# Editing a helical minibinder against an HPt domain

The target is an HPt domain-containing protein from Thiocapsa, and the binder is a 68-residue minibinder.

Target sequence: MEPSLGSGADVEAPSQVGTSPDLSLLDLRVIAQLIEDLGRESVMELLGLFQTESDRRRCCIEAAVADGDPAAACHEAHALKGSSLTFGACKLGALALAMEQAGRRGDLEGLAVDLPTLARLTAETQAALLSVFTEDSPNRDP

Starting binder: PSARRERRRERLLRVLYMIRGGEIEELLEIIEESGGEEREEAERRLEEEMREIEAVAEAILERQDRRQ

Predicted complex (target, then binder):
Amino acid sequence: MEPSLGSGADVEAPSQVGTSPDLSLLDLRVIAQLIEDLGRESVMELLGLFQTESDRRRCCIEAAVADGDPAAACHEAHALKGSSLTFGACKLGALALAMEQAGRRGDLEGLAVDLPTLARLTAETQAALLSVFTEDSPNRDP
Amino acid sequence: PSARRERRRERLLRVLYMIRGGEIEELLEIIEESGGEEREEAERRLEEEMREIEAVAEAILERQDRRQ
């Protein structure tokens, strides 16, 4: 008996279907150590700063490539690499390392090829990091 | 200040350096390679970056102190 097919309220959260966080992008041991060292709320504040800065550096890398300036791209990728690894964003850090090296060699074409992946991975990394802090039981059970 | 708070401050500063450290490293290269006005401007900007990082670290620590 299926009584109600209708325009009820949307029950499923969109994040379940199209935006599930991909925790394989992260080294959770690094994040756990940050929380142990600094406390969960302080790490959440630092995460906000990291998200703002990683977005800014992504935009700067895109601009450097558009300007034909591989040295600028190299410097921005170097900074993104360091901050990413500090937060355990290991996949984003690995891409940033590759882009730093391409910029150091003047490989603008390689940099341009990586820009779409950089944009996707930055957003996915930010979502994955946020999801670590929206769970109520970080230790699974007291 | 306790030894524990000082260790947190040092860790916090290192994290903040990594978030903003690309600018710091670039400024240090300019200081090493340049002179005159270019060097002096980079030195002023470096001092400004360091002050900003320390201010953010202290604000975070003060909020943490209030929660305890």
């Amino acid at each position: 008996m299926e009584p109600s097919l209708g325009s009820g309220a949307d029950v499923e959260a969109p994040s379940q279907v199209g935006t599930s966080p991909d925790l394989s992008l992260l080294d959770l041991r690094v994040i756990a150590q940050l929380i142990e060292d600094l406390g969960r709320e302080s790490v959440m504040e630092l995460l906000g700063l990291f998200q703002t800065e990683s977005d800014r550096r992504r935009c700067c890398i895109e601009a450097a490539v558009a300007d034909g300036d591989p040295a600028a791209a190299c410097h921005e990728a170097h900074a993104l690499k360091g901050s990413s690894l500090t937060f355990g964003a290991c996949k984003l850090g690995a891409l940033a390392l590759a882009m730093e090296q391409a910029g150091r060699r003047g490989d603008l074409e390689g940099l341009a090829v990586d820009l779409p992946t950089l944009a996707r991975l930055t957003a996915e990394t930010q979502a994955a990091l946020l999801s670590v802090f929206t769970e109520d039981s970080p230790n699974r059970d007291p | 200040p306790s030894a524990r708070r000082e260790r947190r401050r040092e860790r916090l500063l290192r994290v903040l350096y990594m978030i903003r450290g690309g600018e710091i490293e670039e400024l240090l290269e300019i200081i090493e390679e340049s002179g005159g006005e270019e060097r002096e401007e980079a030195e002023r900007r470096l001092e400004e970056e360091m002050r900003e990082i320390e201010a953010v670290a202290e604000a975070i620590l003060e909020r943490q102190d209030r929660r305890q």

The binder lays two helices against a largely helical surface. On its first helix, Leu12, Val15, Leu16 and Ile19 cover a hydrophobic patch formed by the target's Leu38, Leu46, Leu49, Phe50 and Phe87. Ile60 joins them from the second helix. Around the edge, binder Arg11 forms a salt bridge with target Asp37, binder Arg63 with target Glu45, and binder Glu23 with target Arg56 and Arg57.

All structures and binding outcomes here are computed, and none has been tested experimentally. Each variant is built on and compared with the current lead, initially the starting design. Edits always refer to binder residues.

## Arg11Thr/Val56Tyr/Ile60Pro

Predicted binding is sharply reduced, and the variant cannot be placed reliably on the target. Threonine cannot reproduce Arg11's salt bridge to target Asp37, while proline probably distorts the second helix where Ile60 meets target Leu46.

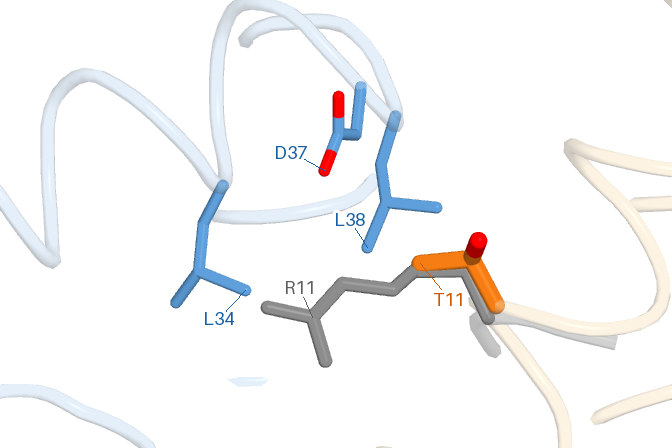
Arg11Thr beside target Leu34, Asp37 and Leu38, with the old side chain gray, the new one orange and target residues blue. These views use one predicted model apiece and draw its polar contacts as dashes; only those that persist from model to model count as bonds in the text.

## Arg11Pro/Glu23Asp

This pair reduces predicted binding. Pro11 still touches target Leu38 but loses Asp37, and binder Arg8 loses its hydrogen bond to that residue's backbone. Asp23 keeps the bridges to target Arg56 and Arg57 and bonds to His75, though it lies near the like-charged Glu53.

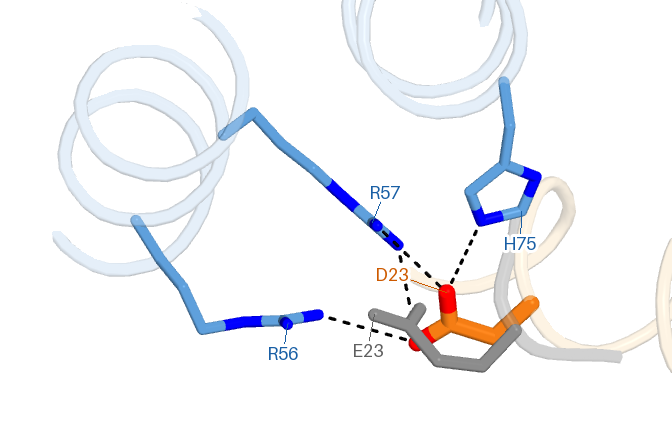
Glu23Asp with target Arg56, Arg57 and His75.

## Arg8Ile/Ile60Leu/Gln64Ala

Binding is predicted to be reduced. Ile8 and Ala64 give up hydrogen bonds to the target backbone at Asp37 and Leu38, respectively. Leu60 keeps isoleucine's partners, but binder Leu12 leaves target Leu46 and binder Ile19 trades target Phe50 for Leu46, suggesting a less snug core.

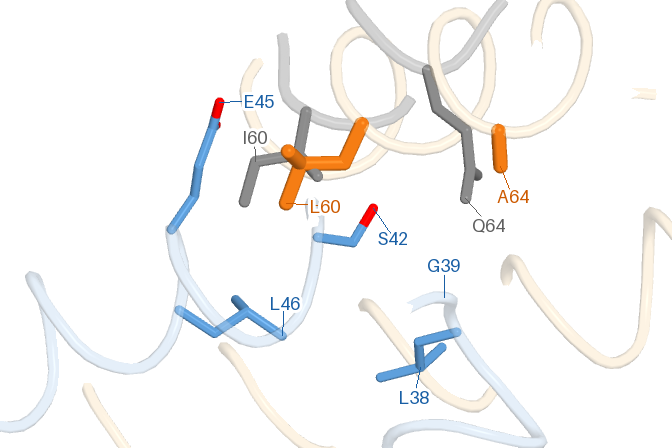
Ile60Leu and Gln64Ala near target Leu38, Ser42, Glu45 and Leu46.

## Arg11Gln/Gly22Pro/Glu23Ser

The result is a large reduction in predicted binding. Gln11 stays against target Asp37 and Leu38 but has no charge to offer. Ser23 replaces its salt bridges with a hydrogen bond to target Arg56. Pro22 gains contact with target Arg57 and Ala79, possibly at the cost of helix strain.

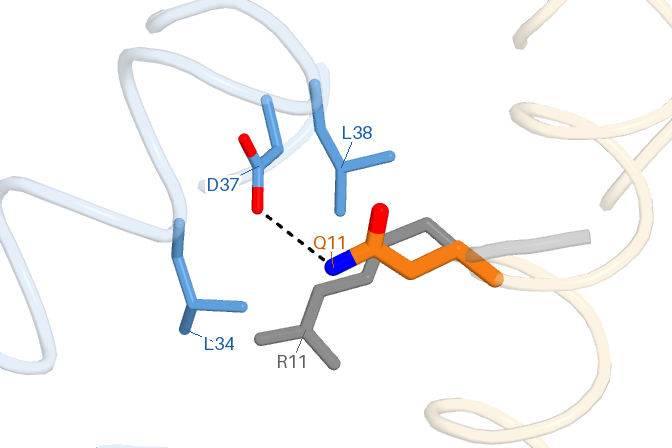
Arg11Gln beside target Leu34, Asp37 and Leu38.

## Leu12Ile/Val15His

Predicted binding is reduced, and the binder shifts position. His15 abandons valine's site among target Leu46, Thr86 and Phe87 for Leu34 and Leu38, while Ile12 only grazes Leu38. A larger, polar ring probably suits this greasy site poorly.

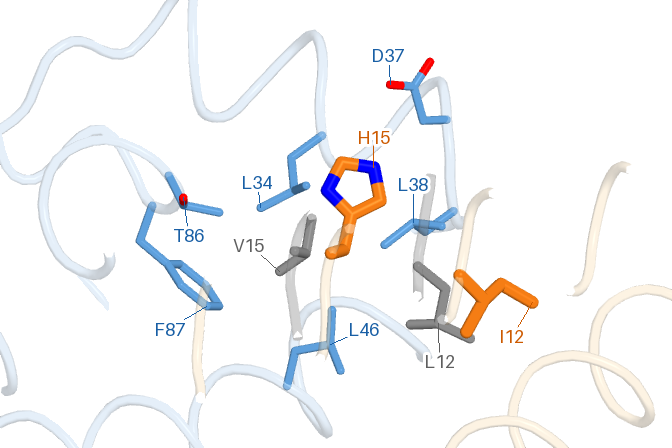
Val15His and Leu12Ile among target Leu34, Leu38, Leu46, Thr86 and Phe87.

## Ile19Leu/Arg20Leu/Glu29Ser

These edits leave predicted binding essentially unchanged. Leu19 keeps target Phe50 and Phe87, exchanging Leu49 and Glu53 for Leu46 and Ser83, so a similar aliphatic side chain seems acceptable. Leu20 rests against target Glu53, and Ser29 makes no lasting contact.

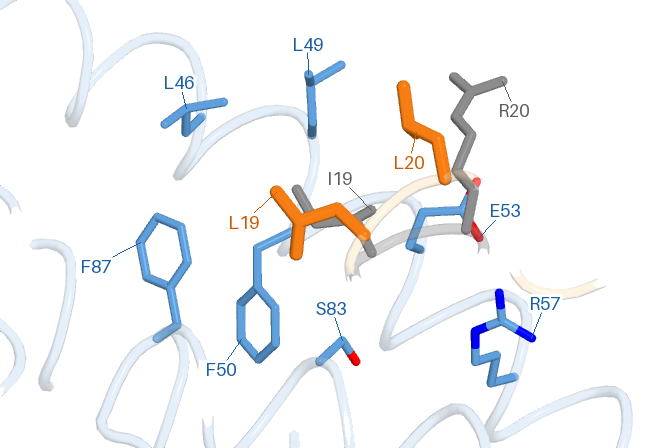
Ile19Leu and Arg20Leu near target Leu46, Phe50, Glu53 and Phe87.

## Arg20Phe/Glu29Arg

Predicted binding is improved, and this variant becomes the current lead. Arg20 only brushed target Glu53 and Arg57, whereas Phe20 lies against Leu49 and Glu53, plausibly extending the hydrophobic interface. Arg29 has no persistent partner, but it changes the binder's charge, so neither edit can take sole credit.

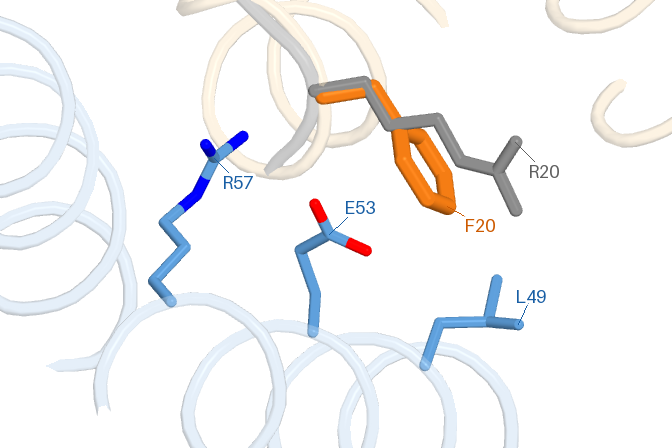
Arg20Phe with target Leu49, Glu53 and Arg57.

## Glu25Lys/Arg63His

Here predicted binding is greatly reduced. Lys25 loses the hydrogen bond to target His78. His63 can hydrogen-bond to target Glu45, but the salt bridge disappears, as does one that binder Arg67 makes to the same glutamate in the current lead. Shorter and mostly neutral, histidine appears a poor substitute for arginine.

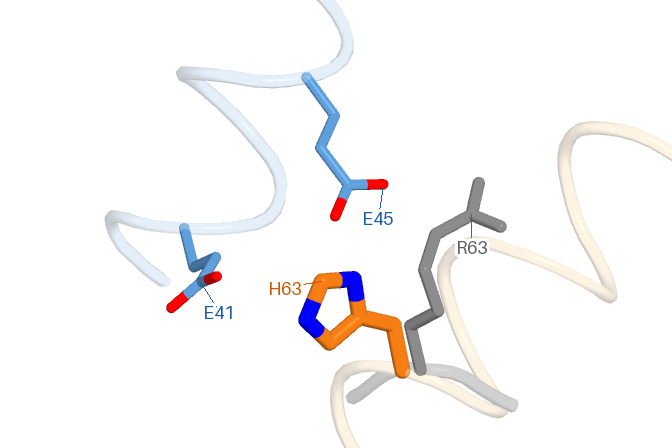
Arg63His beside target Glu41 and Glu45.

## Arg29Gln/Ile60Tyr

Predicted binding is markedly reduced. Position 29 remains out of regular contact. Tyr60 keeps target Leu46 but swaps Ser42 for Glu45, while binder Arg63 loses its packing against Glu45 and Arg67 its bridge. The bulky ring may crowd these neighbors.

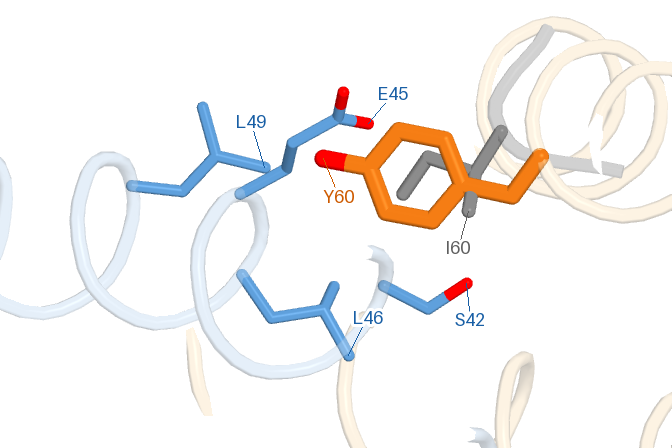
Ile60Tyr with target Ser42, Glu45, Leu46 and Leu49.

## Met18Pro/Phe20Leu/Arg63Tyr

Together these reduce predicted binding severely. Tyr63 loses target Glu45 altogether, and binder Ile60 comes away from target Ser42 and Leu46. Leu20 retains target Glu53 but not Leu49. Pro18 still touches target Thr86, yet proline removes a backbone hydrogen-bond donor and probably disturbs the first helix.

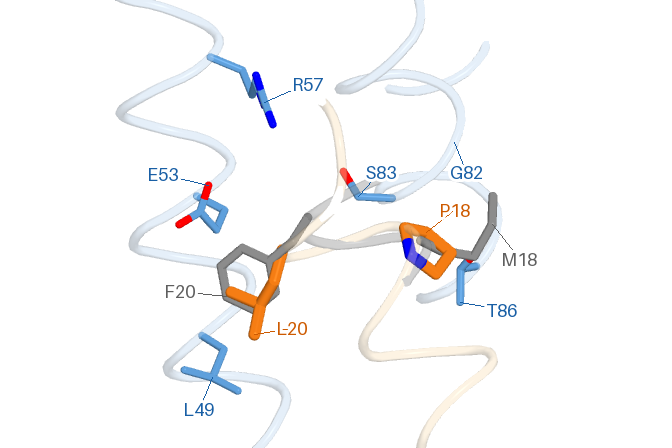
Met18Pro and Phe20Leu near target Leu49, Glu53, Ser83 and Thr86.

## Leu12Met/Val15Ile

Predicted binding is about the same, so the current lead stays. Ile15 keeps valine's partners and also reaches target Leu34. Met12 holds target Leu46 but releases Leu38. Modest hydrophobic swaps appear tolerated at these core positions.

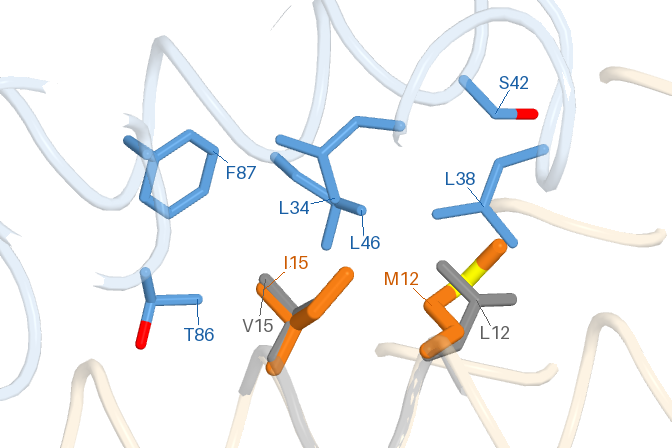
Val15Ile and Leu12Met among target Leu34, Leu38, Leu46, Thr86 and Phe87.

## Gly21Ser/Val56Thr/Gln64Ala

This combination improves predicted binding and becomes the current lead. Ser21, Thr56 and Ala64 only skim target Ala79, Leu49 and Ser42, respectively. Binder Arg29 settles against target His75, but hydrogen bonds from binder Ile19, Glu25 and Gln64 are lost. The contacts do not explain the gain, although serine and alanine may stabilize the helices relative to the residues they replace.

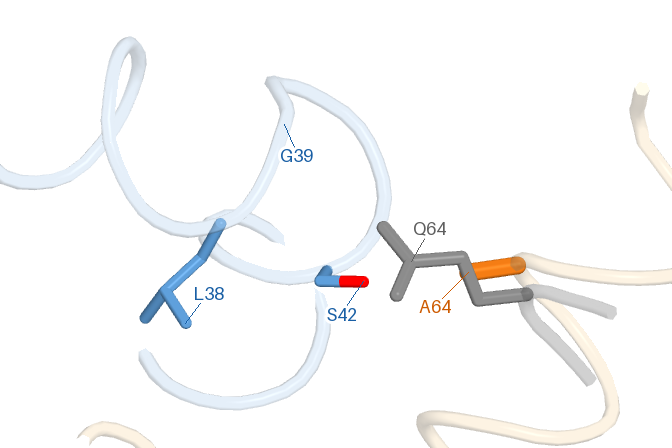
Gln64Ala beside target Leu38, Gly39 and Ser42.

## Glu6Arg/Arg8Ile/Met18Ala

Little changes in predicted binding, and the edits are not kept. Position 6 stays off the interface, Ile8 loses the backbone bond to target Asp37, and Ala18 keeps target Thr86 but not Gly82. The contacts surrendered appear dispensable in this setting.

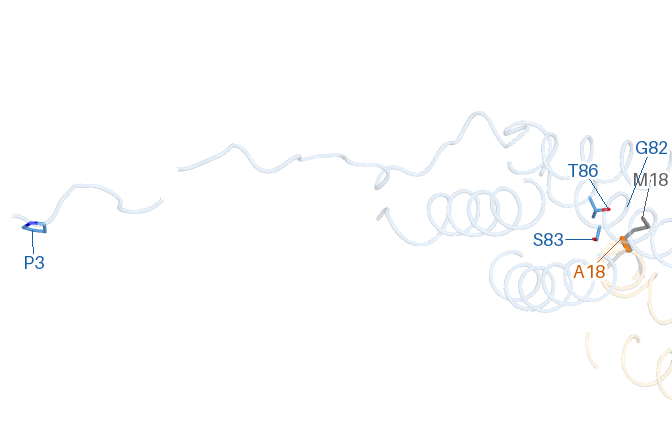
Met18Ala near target Gly82, Ser83 and Thr86.

## Ile19Tyr/Thr56Ile/Arg67Asn

Predicted binding is heavily reduced, with no dependable bound arrangement. Tyrosine may be too large for Ile19's place against target Leu49, Phe50 and Phe87. Asparagine also cannot reproduce Arg67's salt bridge to target Glu45.

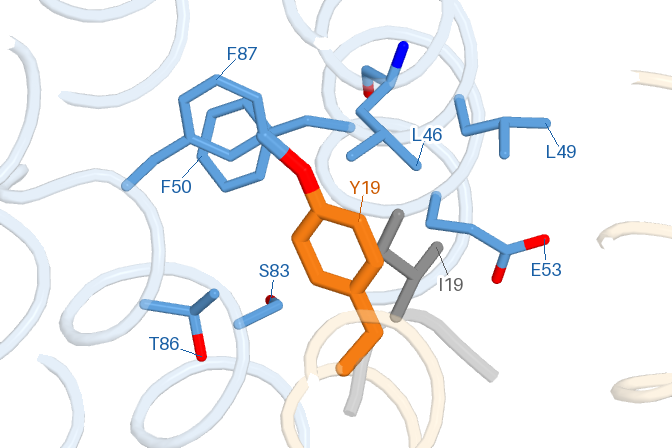
Ile19Tyr among target Leu46, Leu49, Phe50, Glu53 and Phe87.

## Leu12Arg/Arg14Asn/Ile60Trp

A steep reduction in predicted binding follows, and the binder's placement becomes uncertain. Arg14 had no regular partner, but Leu12 and Ile60 both covered target Leu46. Introducing a charge and a very large ring there probably disrupts the core.

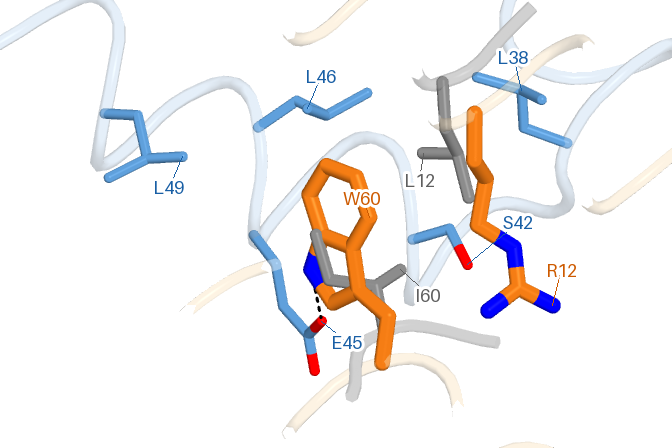
Ile60Trp and Leu12Arg near target Leu38, Ser42, Glu45 and Leu46.

## Val15Gly/Ile19Trp/Ile60Asn

Predicted binding is drastically reduced, and no trustworthy complex emerges. All three original residues covered the target's hydrophobic patch. Glycine likely leaves a cavity, tryptophan may overfill its site, and asparagine would put a polar group beside target Leu46.

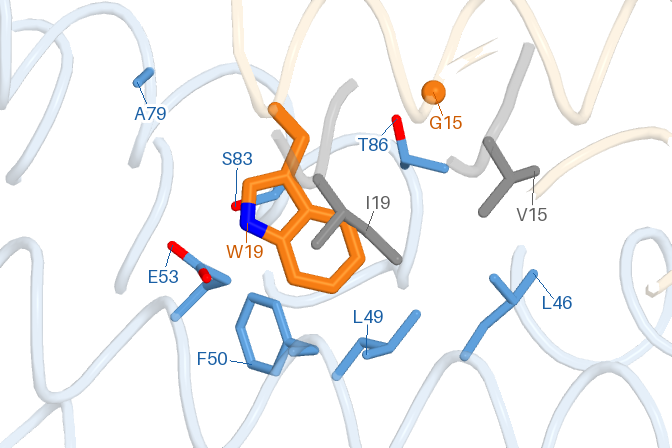
Ile19Trp and Val15Gly near target Leu46, Leu49, Phe50 and Thr86.

## Val15Ile/Phe20Arg/Glu26Met

The variant leaves predicted binding roughly unchanged and is not carried forward. Ile15 preserves valine's contacts, and position 26 remains off the target. In the current lead, Phe20 rests only against target Glu53. Arg20 keeps that contact and adds a salt bridge, suggesting that an aromatic ring is not essential here.

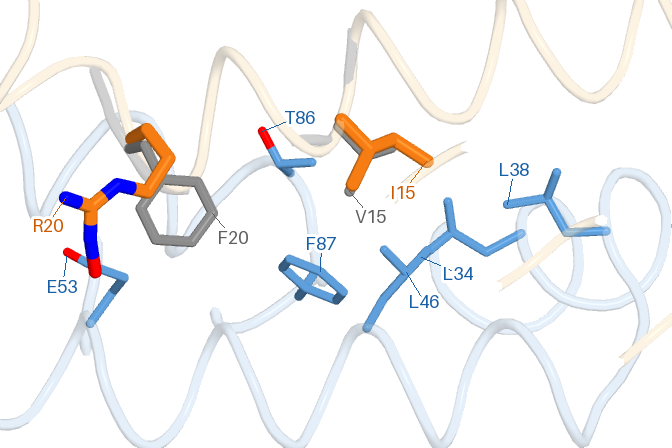
Val15Ile and Phe20Arg near target Leu46, Glu53, Thr86 and Phe87.

## The final design

The best design overall carries Arg20Phe/Gly21Ser/Glu29Arg/Val56Thr/Gln64Ala. Its predicted binding is improved over the start, and its interface is modelled with confidence.

Final binder: PSARRERRRERLLRVLYMIFSGEIEELLRIIEESGGEEREEAERRLEEEMREIEATAEAILERADRRQ

The original hydrophobic core remains. Binder Arg29 now hydrogen-bonds to target His75, while binder Glu23 has lost its salt bridges and sits near target Glu53.

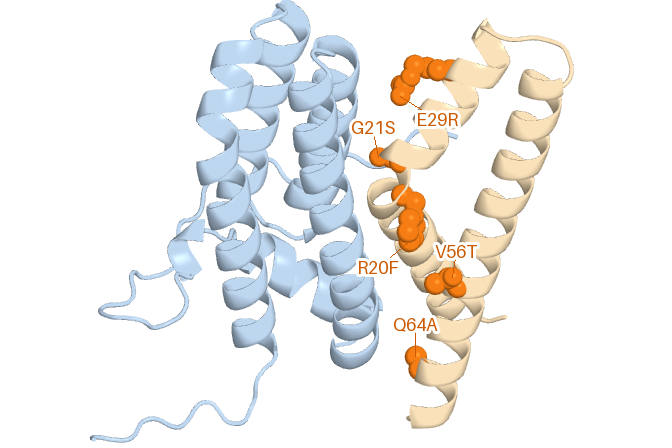
The final complex, with the target pale blue, the binder pale orange and side chains that differ from the start as orange spheres.

## What this target wants

Because every variant combines edits, preferences at single positions are inferences. The predictions favor medium-sized aliphatic side chains over the target's hydrophobic patch: leucine or methionine at binder position 12, leucine at 16 (never varied), valine or isoleucine at 15, isoleucine or leucine at 19, and isoleucine at 60.

At the acidic rim, they favor keeping binder Arg11 opposite target Asp37, and binder Arg63 and Arg67 opposite target Glu45. Every variant that replaces one of these arginines has reduced predicted binding.

Binder positions 8, 18 and 20 appear more forgiving, and the gains come from combinations of edits at the periphery. The predictions argue against prolines in the interface helices, large aromatics at 19 or 60, and charged, polar or missing side chains in the hydrophobic core.